A surface that mixes nonpolar side chains, backbone polar groups and charges poses an awkward chemical problem: a binder must cover the greasy parts without stripping water from polar groups that it cannot then satisfy. The site considered here, formed mostly by helices and loops, belonged to an ADF-H domain-containing protein from Serendipita.

Target sequence: MARPYSLSHEQIIDKSCLQATIALIPKDIEAVLRGFRMSSPPTILYVDRKSSSTPTVKLDTNVLDEDEDFSIEALAANLPTAPRVIVLPYKPKGEDFPKIILIDWIPNGCETGSSMLHVGTLPAIERLARNPKVIQITDADELTEETLNAKLRRF

The starting design was a 72-residue minibinder that met the site with two helices.

Starting sequence: GLELIMEFLDMLQMIFDYLMKVKKEVDEASGGERKQAEENYRKHVKDYAWFIPQEYRKLQRELREEARRKGQ

The predicted pose of the binder on its target:
């Protein structure tokens, strides 16, 4: 029947929520996602399952240094072996303007419980961010400008 | 062994329970909200349909490694 990682009755059966979610998305994070625009800084989210019995989406402020220029290389060098959702404006090579993309970072070797919660939370985050292009990365070697541009091509 | 298999089955149960709740929201939605709920359900199913085989392969590797250690 229920297991140690099962969701609480309140988390899943909250009938005031039209869209079920496996993790709580705090109002301040919801606002960041809904208001995300071309001028927004890269935003990195994860599901925290350690701080309370209710898995909760949180900002990861340790991956990127605010004092340094952002680059995909810096992101790739600093991402942990743990699932992350990265929302950022990204200008593909050969295009005039950035578009908002979501990098679904789920590298090999992630702890299963965290990965399960991440996968179940993605749809809500995608919808809040107004359904950006999603690029899944499962191998750290793949997080490169070349890969992102290849996946952003329509052919 | 058995412990690894039980953890995997626990995960599957949690995923199934969650997907049933998402499906219930489709059944309860009306009008334009129903289309969005159906798309949300399909997305969850698609994501977990990718995820579960990945975790099964991880389980297979863990079981082989456990057996190798015990066979030494």
């Amino acid at each position: 029947m229920a297991r140690p990682y099962s969701l609480s009755h309140e988390q899943i059966i909250d009938k005031s929520c039209l869209q079920a979610t496996i993790a709580l998305i705090p109002k301040d994070i919801e606002a960041v996602l809904r208001g995300f625009r071309m001028s927004s800084p890269p935003t990195i989210l994860y599901v925290d399952r350690k701080s309370s019995s209710t898995p909760t989406v949180k900002l990861d402020t340790n991956v990127l240094d605010e004092d340094e220029d952002f680059s995909i290389e810096a992101l790739a060098a600093n991402l942990p072996t743990a699932p992350r959702v990265i929302v950022l404006p990204y200008k593909p090579k050969g295009e005039d303007f950035p578009k908002i993309i979501l990098i679904d970072w789920i590298p090999n070797g992630c702890e299963t419980g965290s990965s399960m919660l991440h996968v179940g939370t993605l749809p809500a985050i995608e919808r809040l961010a107004r359904n950006p292009k999603v690029i899944q990365i499962t191998d750290a070697d793949e997080l490169t400008e070349e890969t992102l541009n290849a996946k952003l091509r329509r052919f | 062994g058995l412990e690894l298999i039980m953890e995997f089955l626990d995960m599957l149960q949690m995923i199934f329970d969650y997907l049933m709740k998402v499906k219930k929201e489709v059944d309860e939605a009306s009008g334009g909200e129903r289309k969005q709920a159906e798309e949300n359900y399909r997305k969850h199913v698609k994501d977990y349909a990718w995820f579960i085989p990945q975790e099964y392969r991880k389980l297979q590797r863990e079981l082989r490694e456990e057996a190798r250690r015990k066979g030494q």

All structures and binding outcomes below were computed, and none was measured. Each variant was compared with the parent, meaning the best design up to that point.

The first substitution was V22→A, in binder helix 1, where valine only grazed target A20. Predicted binding went down sharply. The variant could not be placed reliably on the target. So light a contact hardly explained the loss, and valine may instead have supported the binder's own packing.

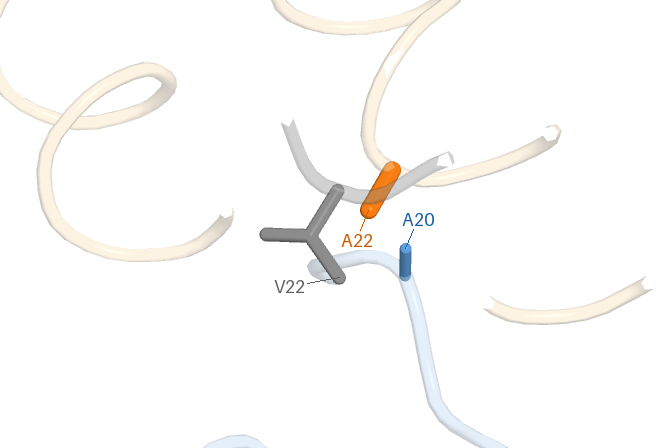
V22→A near target A20, with the old side chain gray, the new one orange and target residues blue. The close-ups each come from a single predicted structure, whose polar contacts are dashed; the text goes by what most predictions agree on, which may be fewer bonds.

H44→E, in helix 2, replaced a histidine that hydrogen-bonded to the backbone of target G120 and lay against P123. The prediction classed it as strongly affinity-reducing. No dependable complex emerged, plausibly because a carboxylate cannot donate a hydrogen bond and is costly to bury beside proline.

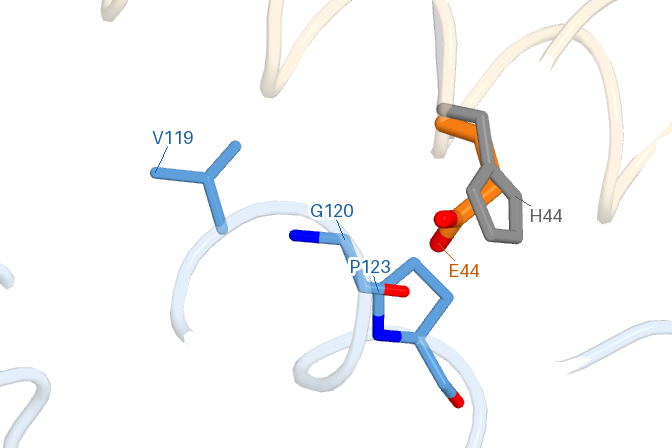
H44→E overlaid on the earlier pose, with target V119, G120 and P123.

D10→W changed a helix 1 aspartate that rested against target R3. The variant behaved as a severely compromised binder in the model. Its position was uncertain, but a bulky, neutral indole probably made a poorer neighbor for that arginine than a small anion.

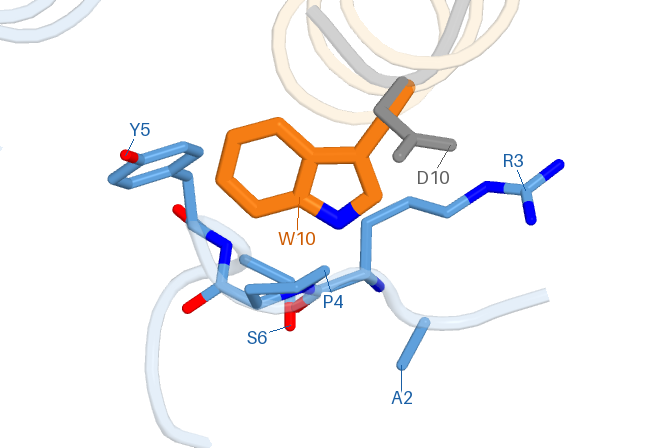
D10→W overlaid on the earlier pose, with target R3, P4 and Y5.

E25→Q altered a helix 1 glutamate lying against target L18. Placed in the parent, it shifted predicted binding favorably. Glutamine brushed target S16, Q19 and A20, while binder Y18 gained a hydrogen bond to the backbone of target T21. A neutral amide may have been easier to accommodate against this loop than a charge. This variant became the parent.

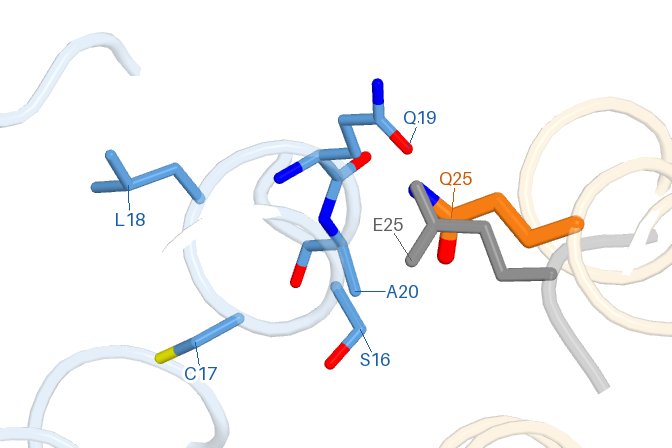
E25→Q beside target S16, L18, Q19 and A20.

Y18→T replaced a helix 1 tyrosine that packed against target T21 and I22 and hydrogen-bonded to their backbone and that of G120. Computed binding fell steeply. No convincing arrangement was found. Threonine kept a hydroxyl, but presumably lacked the reach and ring surface to bridge these parts of the target.

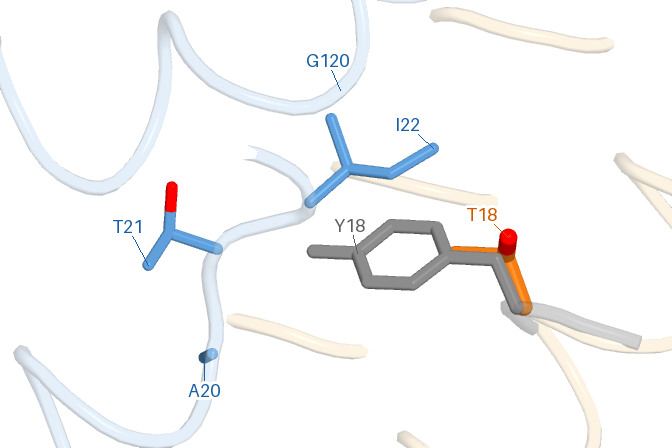
Y18→T overlaid on the earlier pose, with target T21, I22 and G120.

E55→K reversed the charge of a helix 2 glutamate that touched and hydrogen-bonded to target T112. It was predicted to reduce affinity greatly. The model settled on no clear binding mode. Lysine cannot accept a hydrogen bond, which was probably glutamate's role.

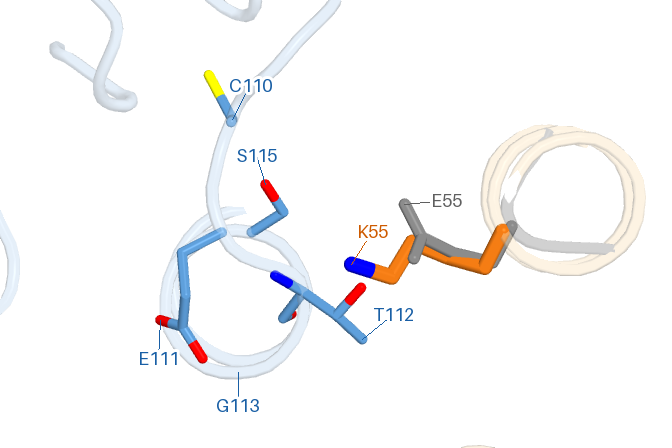
E55→K overlaid on the earlier pose, with target E111, T112 and S115.

Y48→S shortened a helix 2 tyrosine that covered target V119 and G120 and hydrogen-bonded to the backbone of M116 and G120. The modelled variant was a far poorer binder. It had no well-defined placement. Glycine leaves room for a ring to lie close against a helix, and serine probably left that space empty.

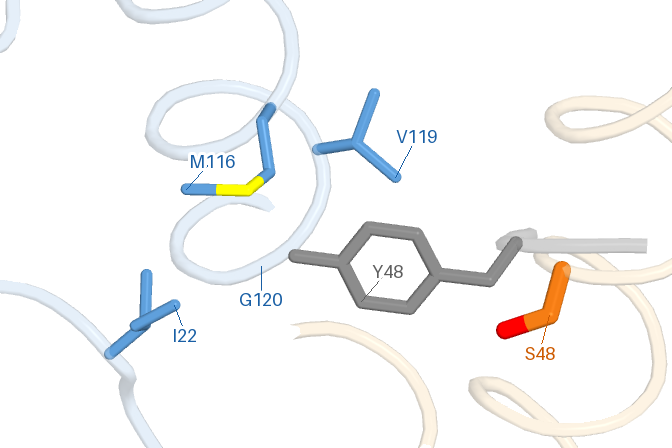
Y48→S overlaid on the earlier pose, with target M116, V119 and G120.

K58→R exchanged one cation for another in helix 2, where lysine hydrogen-bonded to target T112 and the backbone of C110. The shift in predicted binding was large and unfavorable. Arginine nevertheless kept the same partners, so the contacts did not explain the result. Its broader tip may have fitted less comfortably.

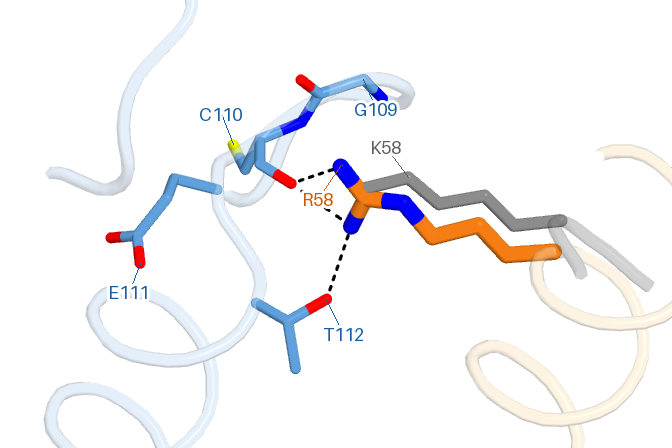
K58→R beside target C110, E111 and T112.

K43→E replaced a helix 2 lysine that lay against target P123 and formed a salt bridge with E126. Expected binding dropped markedly. The complex could not be modelled with confidence. Attraction to target E126 had probably become repulsion, in a region where binder D47 had already brought negative charge close in the starting design.

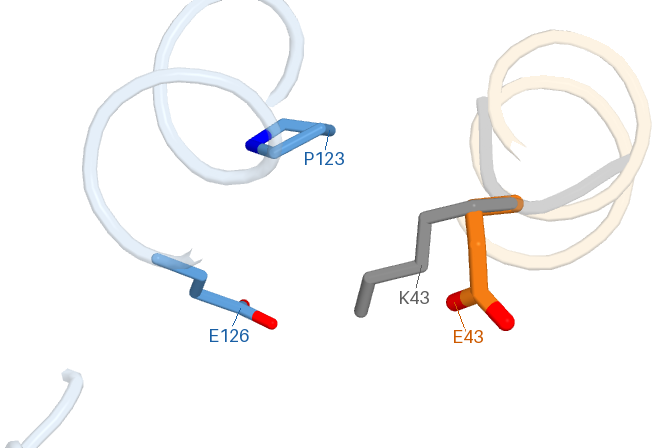
K43→E overlaid on the earlier pose, with target P123 and E126.

E55→N returned to the glutamate that hydrogen-bonded to target T112. This substitution was classed as strongly affinity-reducing in the prediction. No trustworthy pose resulted. Asparagine can accept a hydrogen bond but is shorter and neutral, so together with the lysine variant it suggested a need for glutamate's reach, its charge, or both.

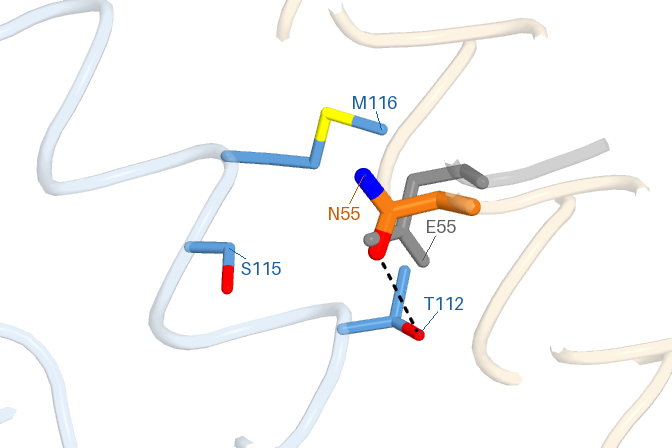
E55→N beside target T112, S115 and M116.

K58→F put an aromatic ring in place of the lysine bonded to target C110 and T112. The variant behaved as a badly compromised binder in the calculation. Its placement was unresolved, and phenylalanine had no donor to offer. Since arginine had also fared poorly, both the shape and the polarity of lysine seemed to matter.

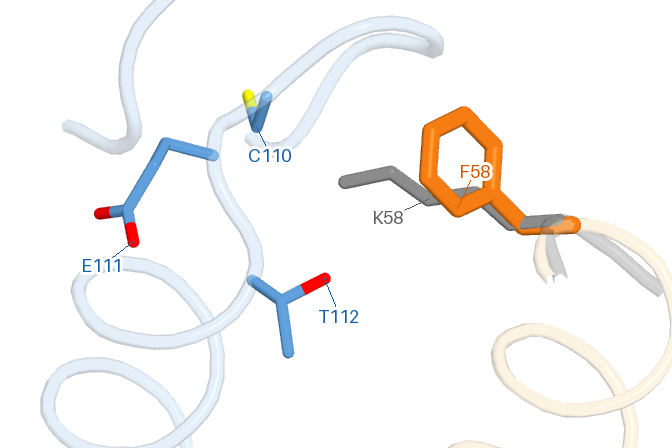
K58→F overlaid on the earlier pose, with target C110, E111 and T112.

D47→P changed a helix 2 aspartate that made only glancing contact with target V119 and P123. It moved predicted binding far in the unfavorable direction. No reliable complex was obtained. Proline lacks a backbone NH and may have distorted the helix immediately before binder Y48.

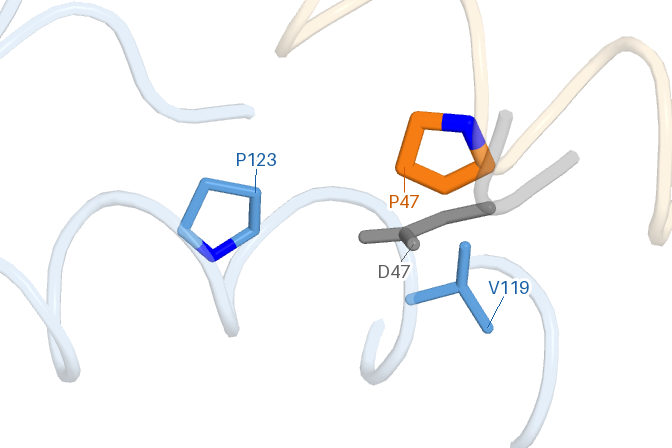
D47→P beside target V119 and P123.

K21→L replaced a helix 1 lysine that had touched target I12 at the start but had no persistent contact in the current parent. Predicted binding went up. Leucine lightly touched target A20, while binder Y18 gained packing against target G120 and lost its hydrogen bond to T21. A nonpolar, helix-favoring neighbor may have helped seat the tyrosine. The substitution was carried forward with E25→Q.

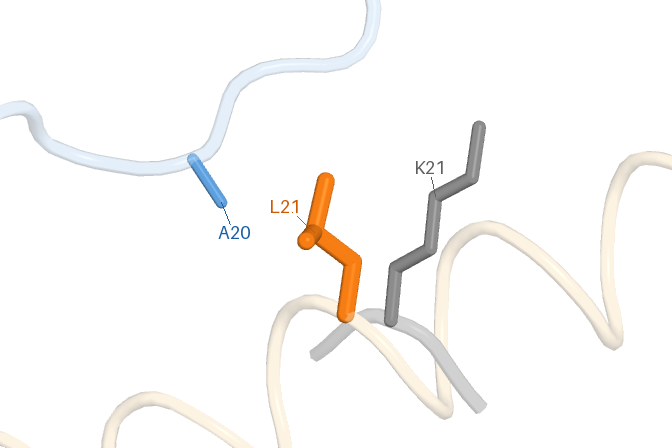
K21→L beside target A20.

S30→K altered a serine in a binder loop that had no lasting contact with the target. The prediction classed it as essentially affinity-neutral. Lysine found no partner either, presumably remaining in solvent, and the parent was kept.

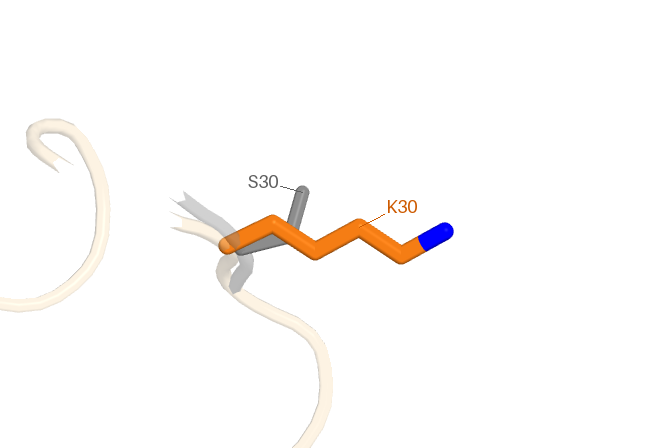
S30→K with the old binder overlaid on the new pose and no target residue close enough to draw.

Q54→R changed a helix 2 glutamine that made no consistent contact with the target. The variant behaved as an improved binder in the model. Arginine packed against target I106 and hydrogen-bonded to the backbone of I106 and P107; elsewhere, binder D10 gained packing against target R3. A long side chain ending in donors probably reached carbonyls that glutamine had not. This variant became the parent.

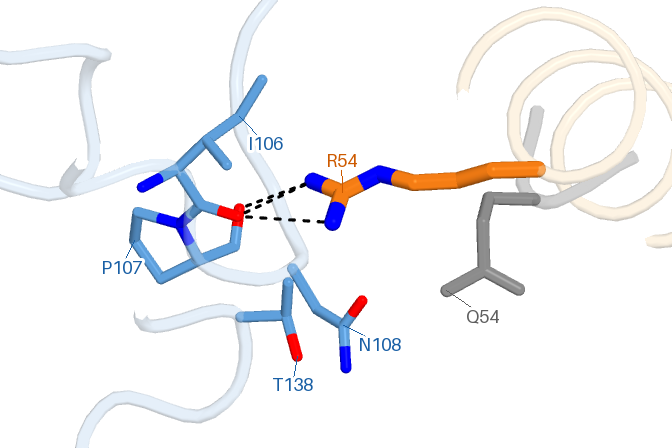
Q54→R beside target I106, P107, N108 and T138.

H44→F revisited the helix 2 histidine, which in this parent simply lay against target P123. It shifted computed binding very unfavorably. The variant had no secure position on the target. With glutamate also disfavored, neither polarity nor a ring alone appeared sufficient, and histidine's compact combination of the two may have been what suited the site.

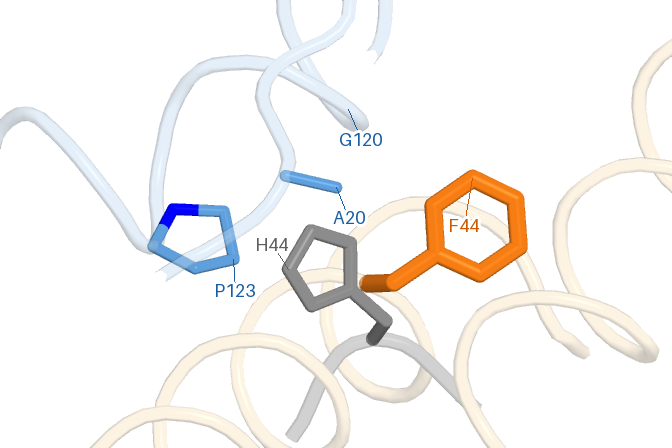
H44→F overlaid on the earlier pose, with target A20, G120 and P123.

R54→M replaced the arginine that lay against target I106 and bonded to the backbone of I106 and P107. Modelled binding went down greatly. Methionine, like the original glutamine, held no stable contact. A long flexible chain was apparently not enough without the guanidinium group.

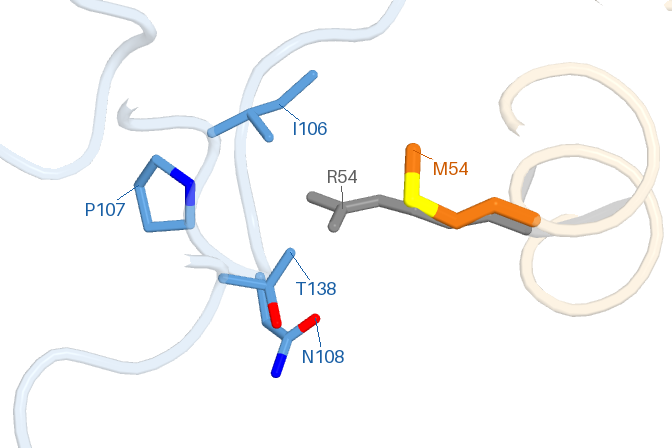
R54→M beside target I106, P107 and T138.

V22→P changed the helix 1 valine that skimmed target A20. It was predicted to be strongly affinity-reducing. Proline had no regular contact, binder M11 lost its packing against target M116, and binder Y18 lost its packing against target I12 and G120. Proline probably disturbed the helix, although the alanine result suggested that losing valine's bulk was costly too.

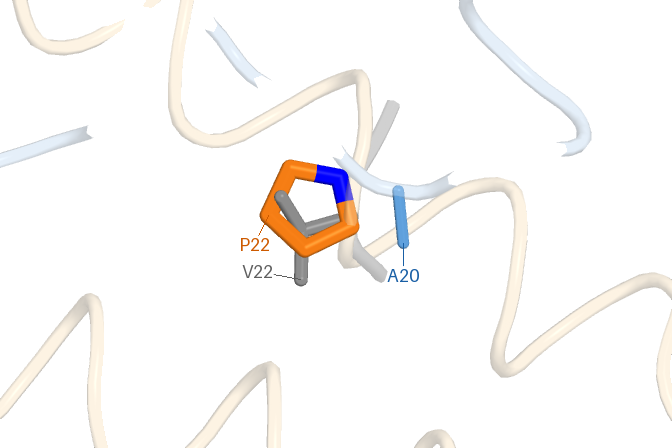
V22→P beside target A20.

D27→E lengthened a helix 1 aspartate with no sustained target contact. The variant was predicted to bind about as well as the parent. Glutamate also stayed clear of the target. Binder D10 lost a salt bridge with target R3, without an evident cost, and the parent was retained.

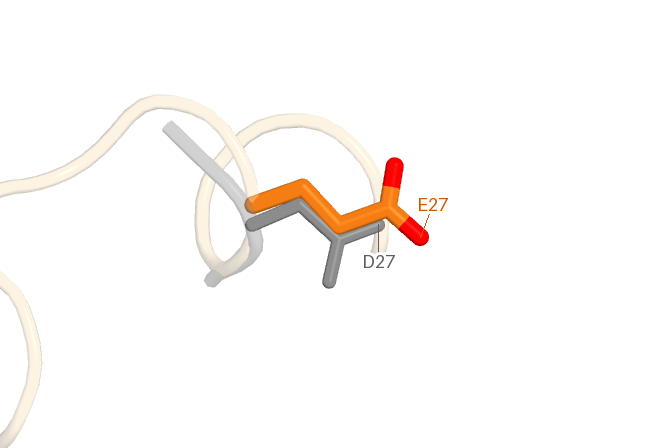
D27→E, with no target residue close enough to draw.

The best design overall was therefore K21→L + E25→Q + Q54→R, predicted to bind far better than the starting design and with a confidently modelled interface.

Final sequence: GLELIMEFLDMLQMIFDYLMLVKKQVDEASGGERKQAEENYRKHVKDYAWFIPREYRKLQRELREEARRKGQ

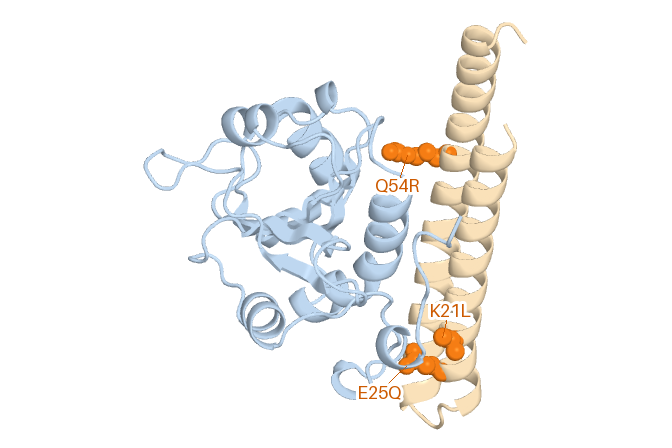
The final complex, with the target pale blue, the binder pale orange and side chains differing from the start as orange spheres.

The predictions favored a binder that combined nonpolar cover with hydrogen bonds to the target's backbone. Tyrosines at binder positions 18 and 48 did both, converging on target G120, and small hydroxyl-bearing residues could not replace them. Binder M11, M14, I15 and F51 covered target M116, while binder W50 lay against target I106, Q136 and T138, although these positions were never varied. Along helix 1, uncharged side chains were preferred at 21 and 25: in the final model, leucine met target I12 and glutamine bonded to the backbone of target A20.

The polar positions were exacting. The predictions favored arginine at binder 54 for the backbone of target I106 and P107, lysine at 58 for C110 and T112, and glutamate at 55 for T112. They also favored histidine at 44 against target P123, lysine at 43 opposite E126, and aspartate over tryptophan at 10 beside R3. They argued against reversing the charges at 43 and 55, placing proline in either helix, or trimming binder V22 despite its slight contact. The substitutions at 27 and 30, away from the target, made little predicted difference.